# Shaping an antibody against a LAGLIDADG homing endonuclease

The target is a LAGLIDADG homing endonuclease domain-containing protein from Candidatus Hadarchaeia, or possibly one domain of it.

Target sequence: MTINNNKSEFNMGWVVGFIESKGVFTTNTIKFSRKTKSGLKKYRYRNPVFYLVSGDRSALEIIRDLLGMGKIDRHGLVFHLGIRRKDECLHLVDFLEGKLRSVHRIQQFAAWRKRVLEWKSRARGEGVEQGSELAPGSS

Starting antibody Fv: VH: QVQLVQSGAEVKKPGASVKVSCKAFGYTFTGNFIHWVRQAPGQGLEWVGWINPGLDETKYAQKFQGRVTMTRDTSISTAYMELSRLRSDDTAVYYCARMTYAGGYNVFDVWGQGTMVTVSS VL: DIQMTQSPSSVSASVGDRVTIACRASQDIDDTLNWYQQRPGKAPQLLIYAADSLHSGVPSRFSGSGSGTDFTLTINSLQPEDFATYYCQQTFTRLPTFGGGTKLEIK

The two are predicted to dock like this:
């Protein structure tokens, strides 16, 4: 510990606290249609995604810089720091393991973590072409 | 103005270790990852690894795993790369580079001047 | 790991020519592709990010295009100072990797 800067522990606590307070563990539904011999077939699948929501872009920039990942986009009056790629989601699982404190957030993370690990075990392209259900939107 | 200044050239024998420093100026050192990239004479750029000074976290290319150690000293805004059990094919210029964001994308916007490490028998 | 393949490995051209350099990723990287210029004896310098966005201070004769797996760097009206080696880099993953480089020789 004397070799490591005390600011490292402060930065870790701050990032984890922000994630625990503001983080959203969810999924992004991807839909498409493919014409087959038996007719038009609709596919959908869900990939885990994570985002932080804040009206304070500078706070999200600090977190992105400390995590070294994520993309910040504007959504109306707020900003989102989004973590959507497989390797980023896997890193976030590793980063958060054992660090959340509230029972509700631990349970949310556990469910999301399971989806990320299931995504890791899928072969590249299988979620798109495996016949998994990925239904296009009705509109 | 943002700047990375590296330690001077080194000549080493096979089996030795070398430690290259990279001192940061003009920005908050803990706010950006530092990447290390090497370039053997006449060859392309090869990524060695990164250090996150803010969390004291590292990641190394698999080729260097077990031989490279990246550290930092935040009190003097300096990153270090140590490469052990040197071989002649470790002869290269070693660069440090700051990773930042341009339009929301990761870029290496500032590079050190490079440190030539020569490994000869 | 994502492999980045550049072609050609070298090219010779005259001042005023238009030069195009290709970079191919081993998988879809969206637009997370940077280009760097390295003059002899110097550190690399950022040229283009996000496949097509010029870094501050880069002349408008440089342009980039592409997405997915295929990317190009174009230099219009080649100048003597453009003699350099050019590298593409993916940042789609946390293990950024570089192309092998394209050496531009000016006749």
């Amino acid at each position: 510990m004397t070799i490591n800067n005390n600011k490292s522990e402060f930065n870790m606590g701050w990032v984890v606290g922000f994630i625990e307070s503001k983080g959203v563990f969810t999924t992004n539904t991807i839909k498409f249609s493919r014409k087959t011999k038996s007719g038009l077939k609709k596919y959908r699948y869900r990939n885990p995604v994570f985002y932080l929501v804040s009206g304070d872009r500078s706070a999200l920039e600090i977190i992105r810089d400390l995590l070294g990942m994520g993309k910040i986009d504007r959504h109306g009056l707020v900003f989102h720091l989004g973590i959507r790629r497989k390797d980023e989601c896997l890193h976030l699982v590793d980063f958060l393991e054992g660090k959340l404190r509230s029972v509700h957030r631990i349970q949310q993370f556990a469910a999301w973590r399971k989806r990320v690990l299931e995504w890791k075990s899928r072969a590249r392209g299988e979620g798109v072409e495996q016949g998994s259900e990925l239904a296009p939107g009705s509109s | 103005q943002v700047q990375l200044v590296q330690s001077g050239a080194e000549v080493k024998k096979p089996g030795a270790s070398v430690k290259v420093s990279c001192k940061a100026f003009g920005y908050t050192f803990t706010g950006n990852f530092i990447h290390w990239v090497r370039q053997a004479p006449g060859q392309g750029l090869e990524w060695v690894g990164w250090i996150n000074p803010g969390l004291d976290e590292t990641k190394y290319a698999q080729k260097f795993q077990g031989r490279v150690t990246m550290t930092r000293d935040t009190s003097i805004s300096t990153a270090y790369m140590e490469l052990s059990r040197l071989r002649s094919d470790d002869t290269a210029v070693y660069y440090c580079a700051r990773m930042t964001y341009a339009g929301g994308y990761n870029v290496f916007d500032v590079w050190g001047q490079g440190t030539m490490v020569t490994v000869s028998s | 790991d994502i492999q980045m393949t550049q072609s050609p490995s070298s090219v010779s051209a005259s001042v005023g020519d238009r030069v195009t350099i290709a970079c191919r990723a081993s998988q879809d990287i969206d637009d997370t592709l940077n280009w760097y210029q390295q003059r002899p004896g110097k550190a690399p310098q950022l040229l283009i990010y996000a496949a097509d966005s010029l870094h501050s201070g880069v002349p408008s004769r440089f342009s980039g295009s592409g997405s997915g797996t295929d990317f190009t760097l174009t230099i219009n009206s080649l100048q003597p100072e453009d003699f350099a080696t050019y590298y593409c880099q993916q940042t789609f993953t946390r293990l950024p990797t570089f192309g092998g480089g394209t050496k531009l020789e000016i006749k």

The site includes the target's helical residues Asn11, Met12, Arg64 to Leu67, Asp87, His91 and Phe95, with loops around Gly68 and Arg85. Numbering runs sequentially along each chain, without an antibody numbering scheme. All structures and changes in binding here are predicted, not measured. Each trial mutates the best design so far, called the incumbent.

## Trial 1: heavy-chain Gly31His/Asp56Gln, light-chain Phe92Lys

Q: Do these mutations leave affinity intact?

A: No, predicted affinity drops sharply. Heavy-chain Gly31 and Asp56 only graze the target, while light-chain Phe92 rests against target Arg85. Lysine there could repel the arginine, but the variant has no reliable pose to check. The starting design stays.

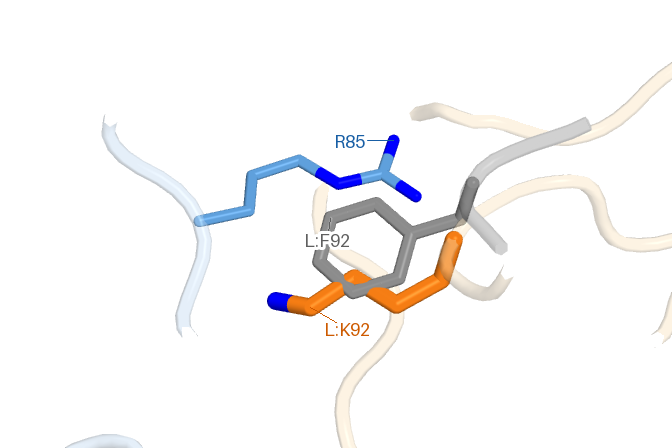
Light-chain Phe92Lys beside target Arg85, with the old side chain gray, the new one orange and target residues blue. Throughout, dashed lines are the polar contacts of just the one model drawn; the description keeps to bonds found in a majority of the models.

## Trial 2: heavy-chain Phe33Glu, light-chain Phe92Leu

Q: Does this variant bind more tightly than the incumbent?

A: No, it is predicted to bind far less tightly, and is discarded. Heavy-chain Phe33 covers target Leu67 and Gly68, where burying a glutamate would probably be costly. The ring against target Arg85 also goes, and no dependable pose emerges.

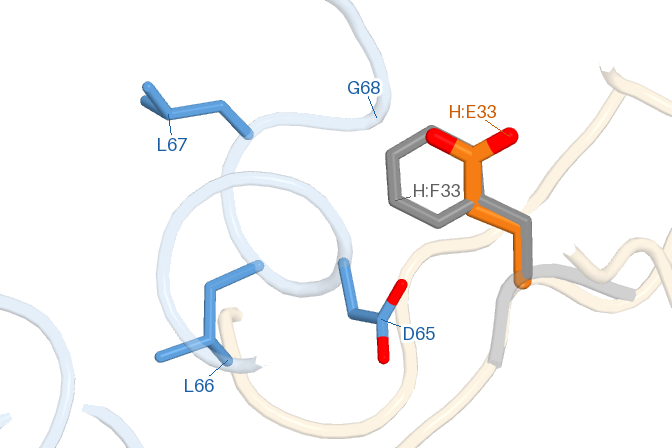
Heavy-chain Phe33Glu, overlaid on the incumbent's pose, with target Asp65 to Gly68.

## Trial 3: heavy-chain Thr100Met, light-chain Arg94Lys

Q: How should this variant rank against the incumbent?

A: Far below it in predicted binding. Heavy-chain Thr100 makes no lasting contact, but light-chain Arg94 hydrogen-bonds to target His91 and the backbone of target Leu67 and Gly68. Lysine keeps the charge yet may lack arginine's spread of hydrogen-bond donors. The variant cannot be placed reliably, and the methionine could also be responsible.

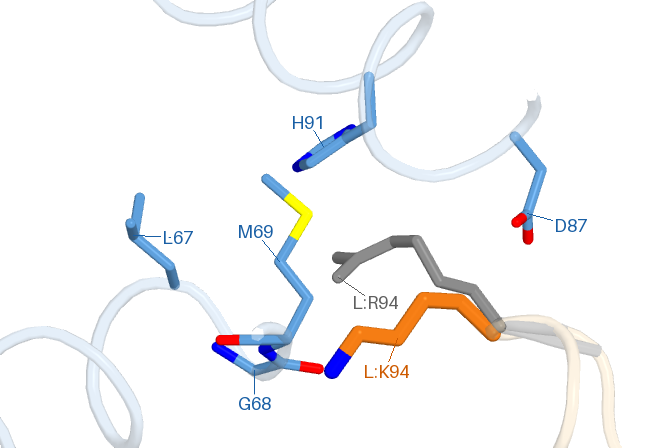
Light-chain Arg94Lys, overlaid on the incumbent's pose, with target Leu67, Gly68 and His91.

## Trial 4: heavy-chain Gly54Phe, light-chain Thr91Trp/Arg94Ile

Q: Would these mutations make the binder better?

A: Probably not; it looks far worse in the model. Large rings replace heavy-chain Gly54, whose backbone bonds to target Asn11, and light-chain Thr91, which has no steady partner. Isoleucine cannot supply the arginine's side-chain hydrogen bonds. With the pose uncertain, crowding and lost bonds both remain possible.

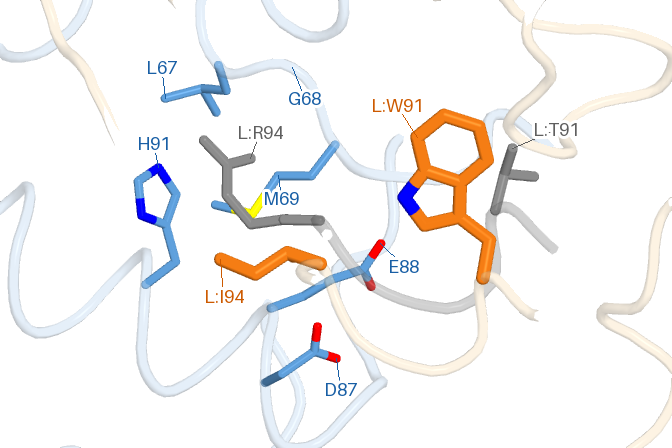
Light-chain Thr91Trp/Arg94Ile near target Gly68, Asp87, Glu88 and His91.

## Trial 5: heavy-chain Asn52Tyr/Gly104Trp, light-chain Phe92Gln

Q: Does affinity survive these mutations?

A: No, computed affinity falls steeply, and the new contacts are unresolved. Heavy-chain Asn52 hydrogen-bonds to the backbone of target Leu66, and heavy-chain Gly104 skims target Lys71. Bulky aromatics may not fit these places, while glutamine removes the ring beside target Arg85.

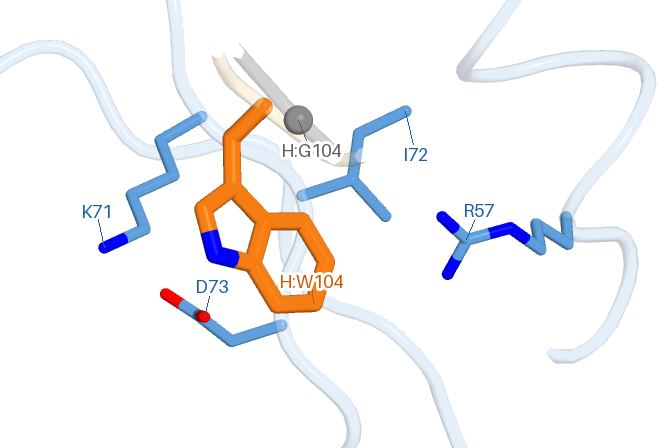
Heavy-chain Gly104Trp, overlaid on the incumbent's pose, with target Arg57 and Lys71 to Asp73.

## Trial 6: heavy-chain Gly31Asn/Asp56Thr

Q: Does the Gly31Asn/Asp56Thr variant hold the target more tightly?

A: No, much less tightly, according to the prediction. The original residues merely brush target Asp65 and Ser8, respectively, and the variant finds no convincing pose. Such faint contacts do not explain the loss.

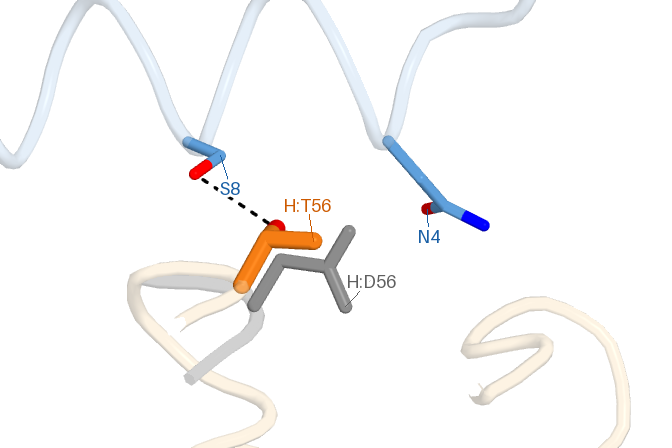
Heavy-chain Asp56Thr near target Asn4 and Ser8.

## Trial 7: heavy-chain Glu57Tyr, light-chain Arg94Ser

Q: Where does this variant stand relative to the incumbent?

A: Far below it in modelled binding. Heavy-chain Glu57 hardly reaches target His91, whereas light-chain Arg94 lies against that histidine and bonds to it. Serine is probably too short to do the same, though the variant's placement is unclear.

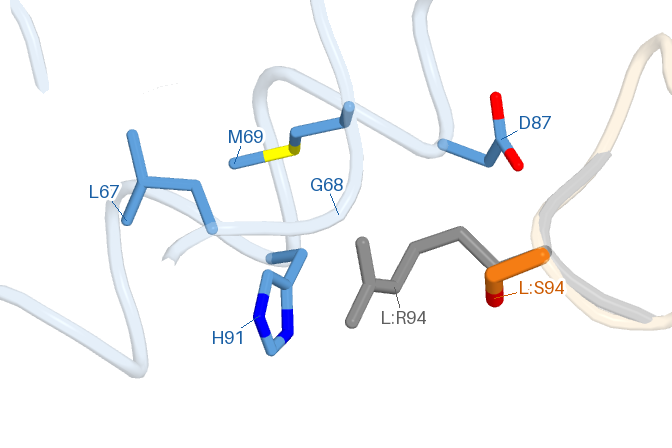
Light-chain Arg94Ser, overlaid on the incumbent's pose, with target Gly68, Asp87 and His91.

## Trial 8: heavy-chain Leu55Asp/Tyr101Asn, light-chain Arg94Asn

Q: Would this combination improve the binder?

A: Probably not; the prediction is much worse, with no settled pose. Heavy-chain Leu55 nestles among target Asn11, Met12, Leu66 and Phe95, a largely hydrophobic patch unlikely to welcome aspartate. Heavy-chain Tyr101, lying against target Arg64 and Asp65, shrinks too, as does light-chain Arg94. The starting design remains the incumbent.

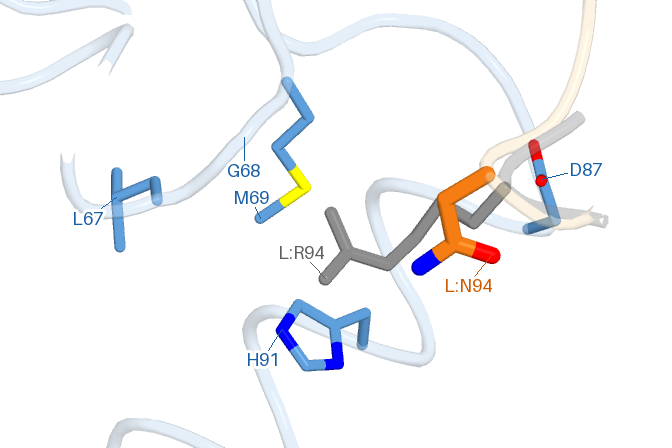
Light-chain Arg94Asn, overlaid on the incumbent's pose, with target Leu67, Gly68 and His91.

## Trial 9: heavy-chain Gly31Arg/Gly104Asp

Q: Does Gly31Arg/Gly104Asp leave affinity as it is?

A: No, predicted affinity actually increases greatly. Where glycine scarcely touched, heavy-chain Arg31 packs against target Ile62 and Asp65 and forms a salt bridge with the latter. Heavy-chain Asp104 meets target Lys71 but sits near the like-charged target Asp73. Heavy-chain Tyr101 loses its bond to the backbone of target Arg64. Charge pairing plausibly helps, though neither mutation is isolated. Both carry forward.

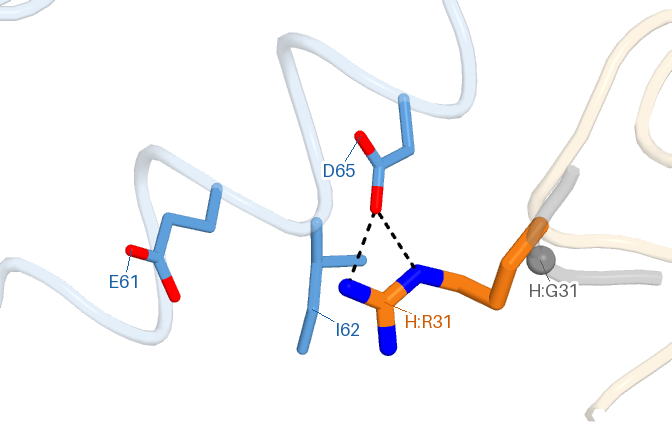
Heavy-chain Gly31Arg with target Glu61, Ile62 and Asp65.

## Trial 10: heavy-chain Arg31His/Thr100Val/Tyr101Arg

Q: Does this variant bind more tightly than the incumbent does?

A: Yes, it is predicted to bind more tightly, and it becomes the incumbent. Heavy-chain Tyr101 had touched target Arg64 and bonded to the backbone of target Met69. In a shifted pose, the arginine packs against that methionine, hydrogen-bonds to the backbone of target Gly68 and Gly70, and salt-bridges target Glu88, although the positive target Arg85 is close.

Heavy-chain Lys59 gains a salt bridge to target Asp94, and heavy-chain Asp104 and Tyr105 take over target Arg85 from light-chain Phe92. These gains may outweigh the bridge to target Asp65 that heavy-chain His31 gives up. Heavy-chain position 100 still makes no steady contact.

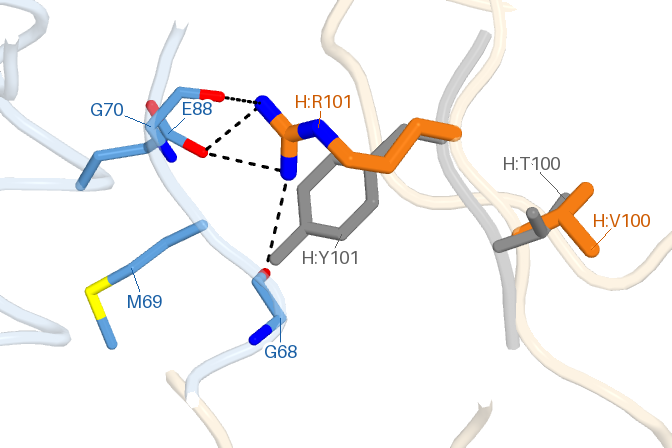
Heavy-chain Thr100Val/Tyr101Arg with target Gly68 to Gly70 and Glu88, the old binder overlaid on the new pose.

## Trial 11: heavy-chain Asn106Ser, light-chain Phe92His

Q: How should this variant be ranked against the incumbent?

A: Below it in predicted binding, so it is dropped. In the incumbent, light-chain Phe92 packs against target Lys86, Asp87, Leu90 and Lys120. The more polar histidine only grazes target Arg85, suggesting that this patch prefers a hydrophobic ring. Serine also loses heavy-chain Asn106's faint contacts with target Gly68 and His91. The pose moves, and heavy-chain Lys59 loses its salt bridge.

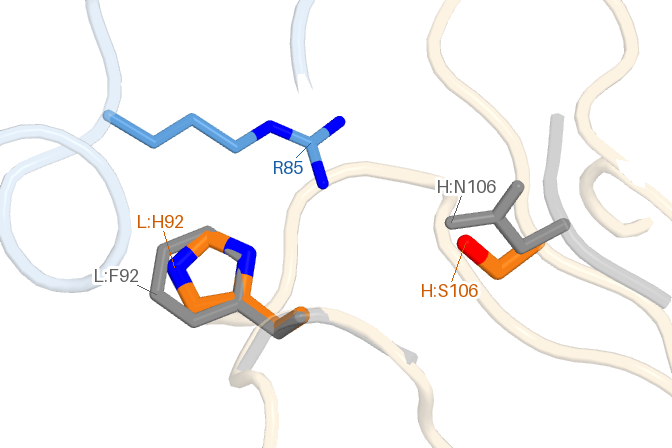
Light-chain Phe92His and heavy-chain Asn106Ser with target Arg85, the old binder overlaid on the new pose.

## Trial 12: heavy-chain Leu55Tyr, light-chain Thr91Ser/Phe92Ile

Q: Would these mutations give a better binder?

A: Probably not; it is modelled as far worse, without a trustworthy pose. Tyrosine may overfill the patch around heavy-chain Leu55, and isoleucine may not reproduce light-chain Phe92's broad packing. Light-chain Thr91 bonds to target His91 through its backbone, which serine could in principle preserve. The incumbent stays.

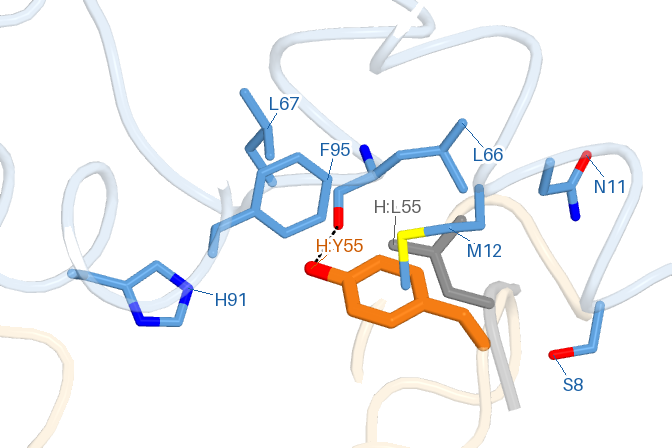
Heavy-chain Leu55Tyr among target Asn11, Met12, Leu66 and Phe95.

## Trial 13: heavy-chain His31Arg/Asp104Gly

Q: Does His31Arg/Asp104Gly leave affinity unchanged?

A: No, computed affinity rises, and both mutations are kept. Heavy-chain Arg31 regains its packing against target Ile62 and its salt bridge to target Asp65. Heavy-chain Gly104 gives up contact with target Lys71 but retains the backbone hydrogen bond to target Arg85, which needs no side chain. Either mutation could account for the gain.

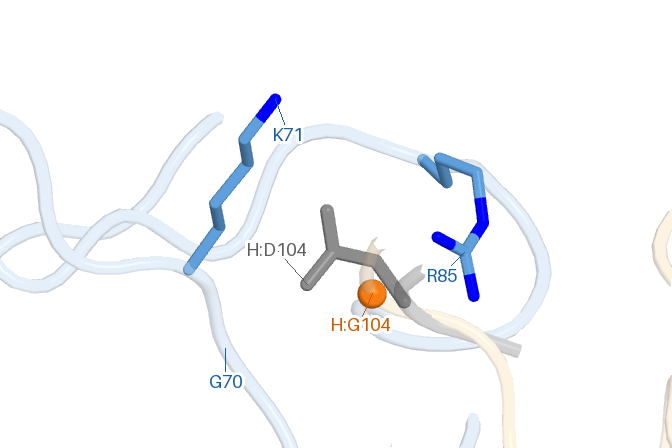
Heavy-chain Asp104Gly with target Gly70, Lys71 and Arg85.

## Trial 14: heavy-chain Arg31Gly/Gly54Pro

Q: Does the Arg31Gly/Gly54Pro variant bind more tightly?

A: No, it is predicted to bind about as tightly, so the incumbent stays. The salt bridge to target Asp65 disappears, as does heavy-chain Asn106's bond to target Gly68. Heavy-chain Pro54 keeps the backbone bond to target Asn11 and adds packing against target Leu66, while heavy-chain Glu57 reaches target Phe95. Gains and losses may cancel.

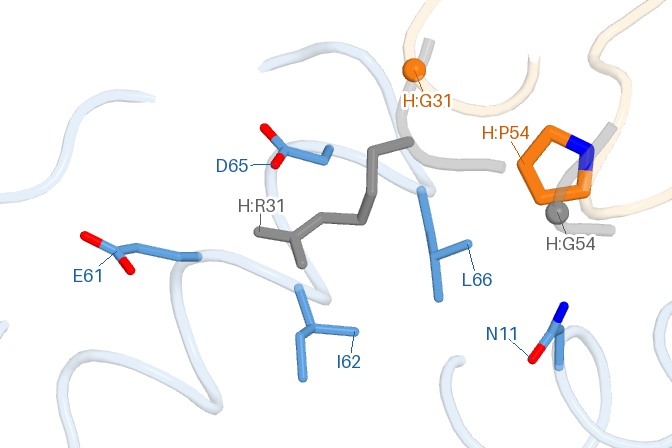
Heavy-chain Arg31Gly/Gly54Pro with target Asn11, Ile62, Asp65 and Leu66.

## Trial 15: light-chain Asp28Tyr/Asp30Leu

Q: Where does Asp28Tyr/Asp30Leu rank against the incumbent?

A: Far below it in expected binding. Light-chain Asp28 salt-bridges target Arg124, and light-chain Asp30 pairs with target Lys86 and Arg124. Neutral replacements cannot complement this basic patch, which probably explains the loss, although no clear pose is available.

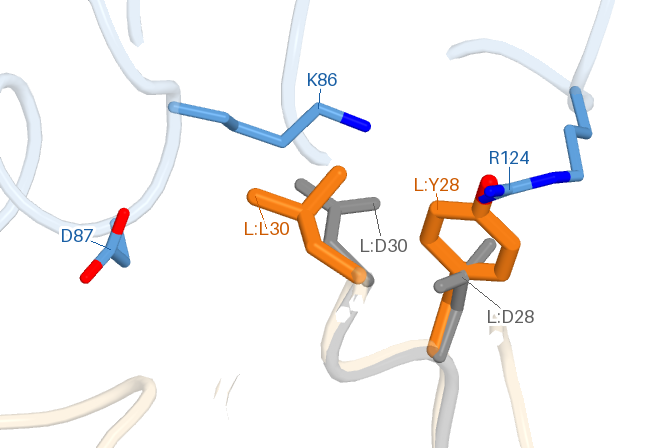
Light-chain Asp28Tyr/Asp30Leu, overlaid on the incumbent's pose, with target Lys86, Asp87 and Arg124.

## Trial 16: heavy-chain Leu55Pro, light-chain Asp30Lys

Q: Would this pair make the binder better?

A: Probably not; it looks much worse in the prediction, and its position on the target is uncertain. Lysine would put positive charge beside target Lys86 and Arg124, and proline may lose leucine's hydrophobic packing or distort its loop. Neither is kept.

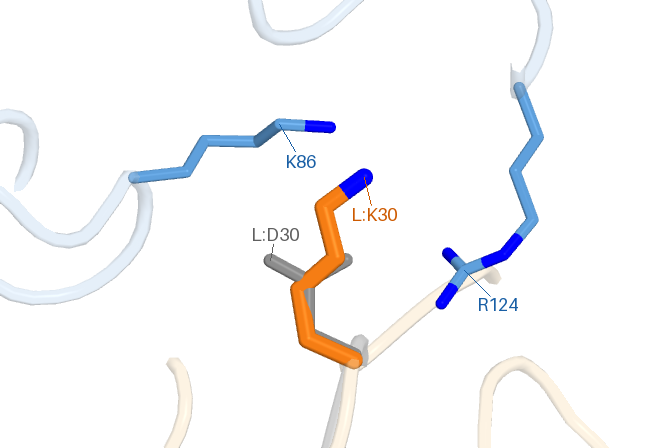
Light-chain Asp30Lys, overlaid on the incumbent's pose, with target Lys86 and Arg124.

## Trial 17: heavy-chain Arg31Gly, light-chain Pro96Val

Q: Do these mutations leave affinity intact?

A: Yes, predicted affinity is about the same, and the incumbent stays. Glycine again gives up the bridge to target Asp65, while neither residue at light-chain position 96 steadily touches the target. Light-chain Arg94 trades a salt bridge with target Asp94 for bonds to the backbone of target Leu67 and Gly68. Either heavy-chain Arg31 adds little here, or the rearrangement compensates.

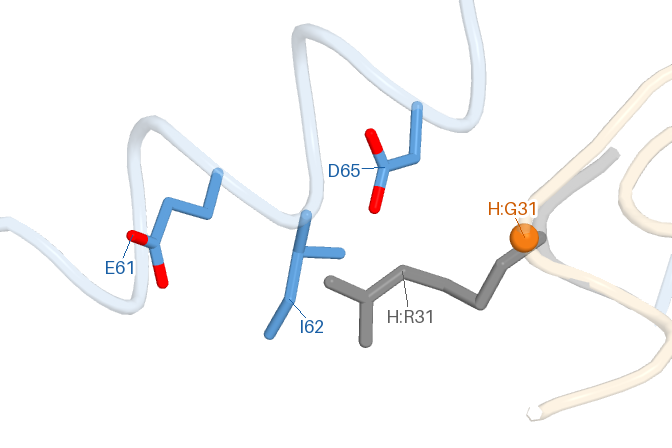
Heavy-chain Arg31Gly with target Glu61, Ile62 and Asp65.

## The final design

The best design comes from trial 13. It differs from the start by heavy-chain Gly31Arg/Thr100Val/Tyr101Arg and is predicted to bind far better, with a confidently modelled interface.

Final sequence: VH: QVQLVQSGAEVKKPGASVKVSCKAFGYTFTRNFIHWVRQAPGQGLEWVGWINPGLDETKYAQKFQGRVTMTRDTSISTAYMELSRLRSDDTAVYYCARMVRAGGYNVFDVWGQGTMVTVSS VL: DIQMTQSPSSVSASVGDRVTIACRASQDIDDTLNWYQQRPGKAPQLLIYAADSLHSGVPSRFSGSGSGTDFTLTINSLQPEDFATYYCQQTFTRLPTFGGGTKLEIK

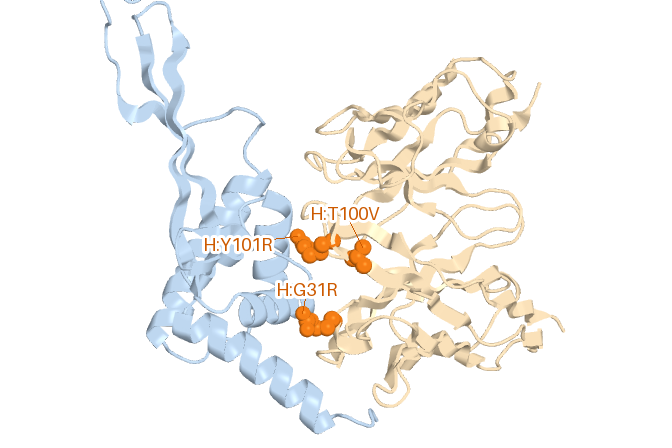
The whole final complex, with the target pale blue, the binder pale orange and side chains that differ from the start as orange spheres.

## What this target wants from a binder

Every trial combines mutations, so preferences at single positions are inferences.

The predictions favor matched charges: heavy-chain Arg101 reaching target Glu88 and the backbone of target Gly68 and Gly70, heavy-chain Lys59 and light-chain Arg94 facing target Asp94, and light-chain Asp28 and Asp30 facing the target's Lys86 and Arg124 patch. Heavy-chain Arg31 suits target Asp65, though glycine does about as well alongside certain other mutations.

They also favor hydrophobic side chains of fitting shape: heavy-chain Phe33 on target Leu67, heavy-chain Leu55 among target Met12, Leu66 and Phe95, and light-chain Phe92 against target Leu90. Compact residues supply hydrogen bonds, through the side chain of heavy-chain Asn52 and the backbone at heavy-chain positions 54 and 104.

The predictions argue against large rings at those compact positions, polar or charged replacements for the hydrophobic anchors, replacing light-chain Arg94, and neutralizing or reversing the light-chain aspartates that face the target's basic patch.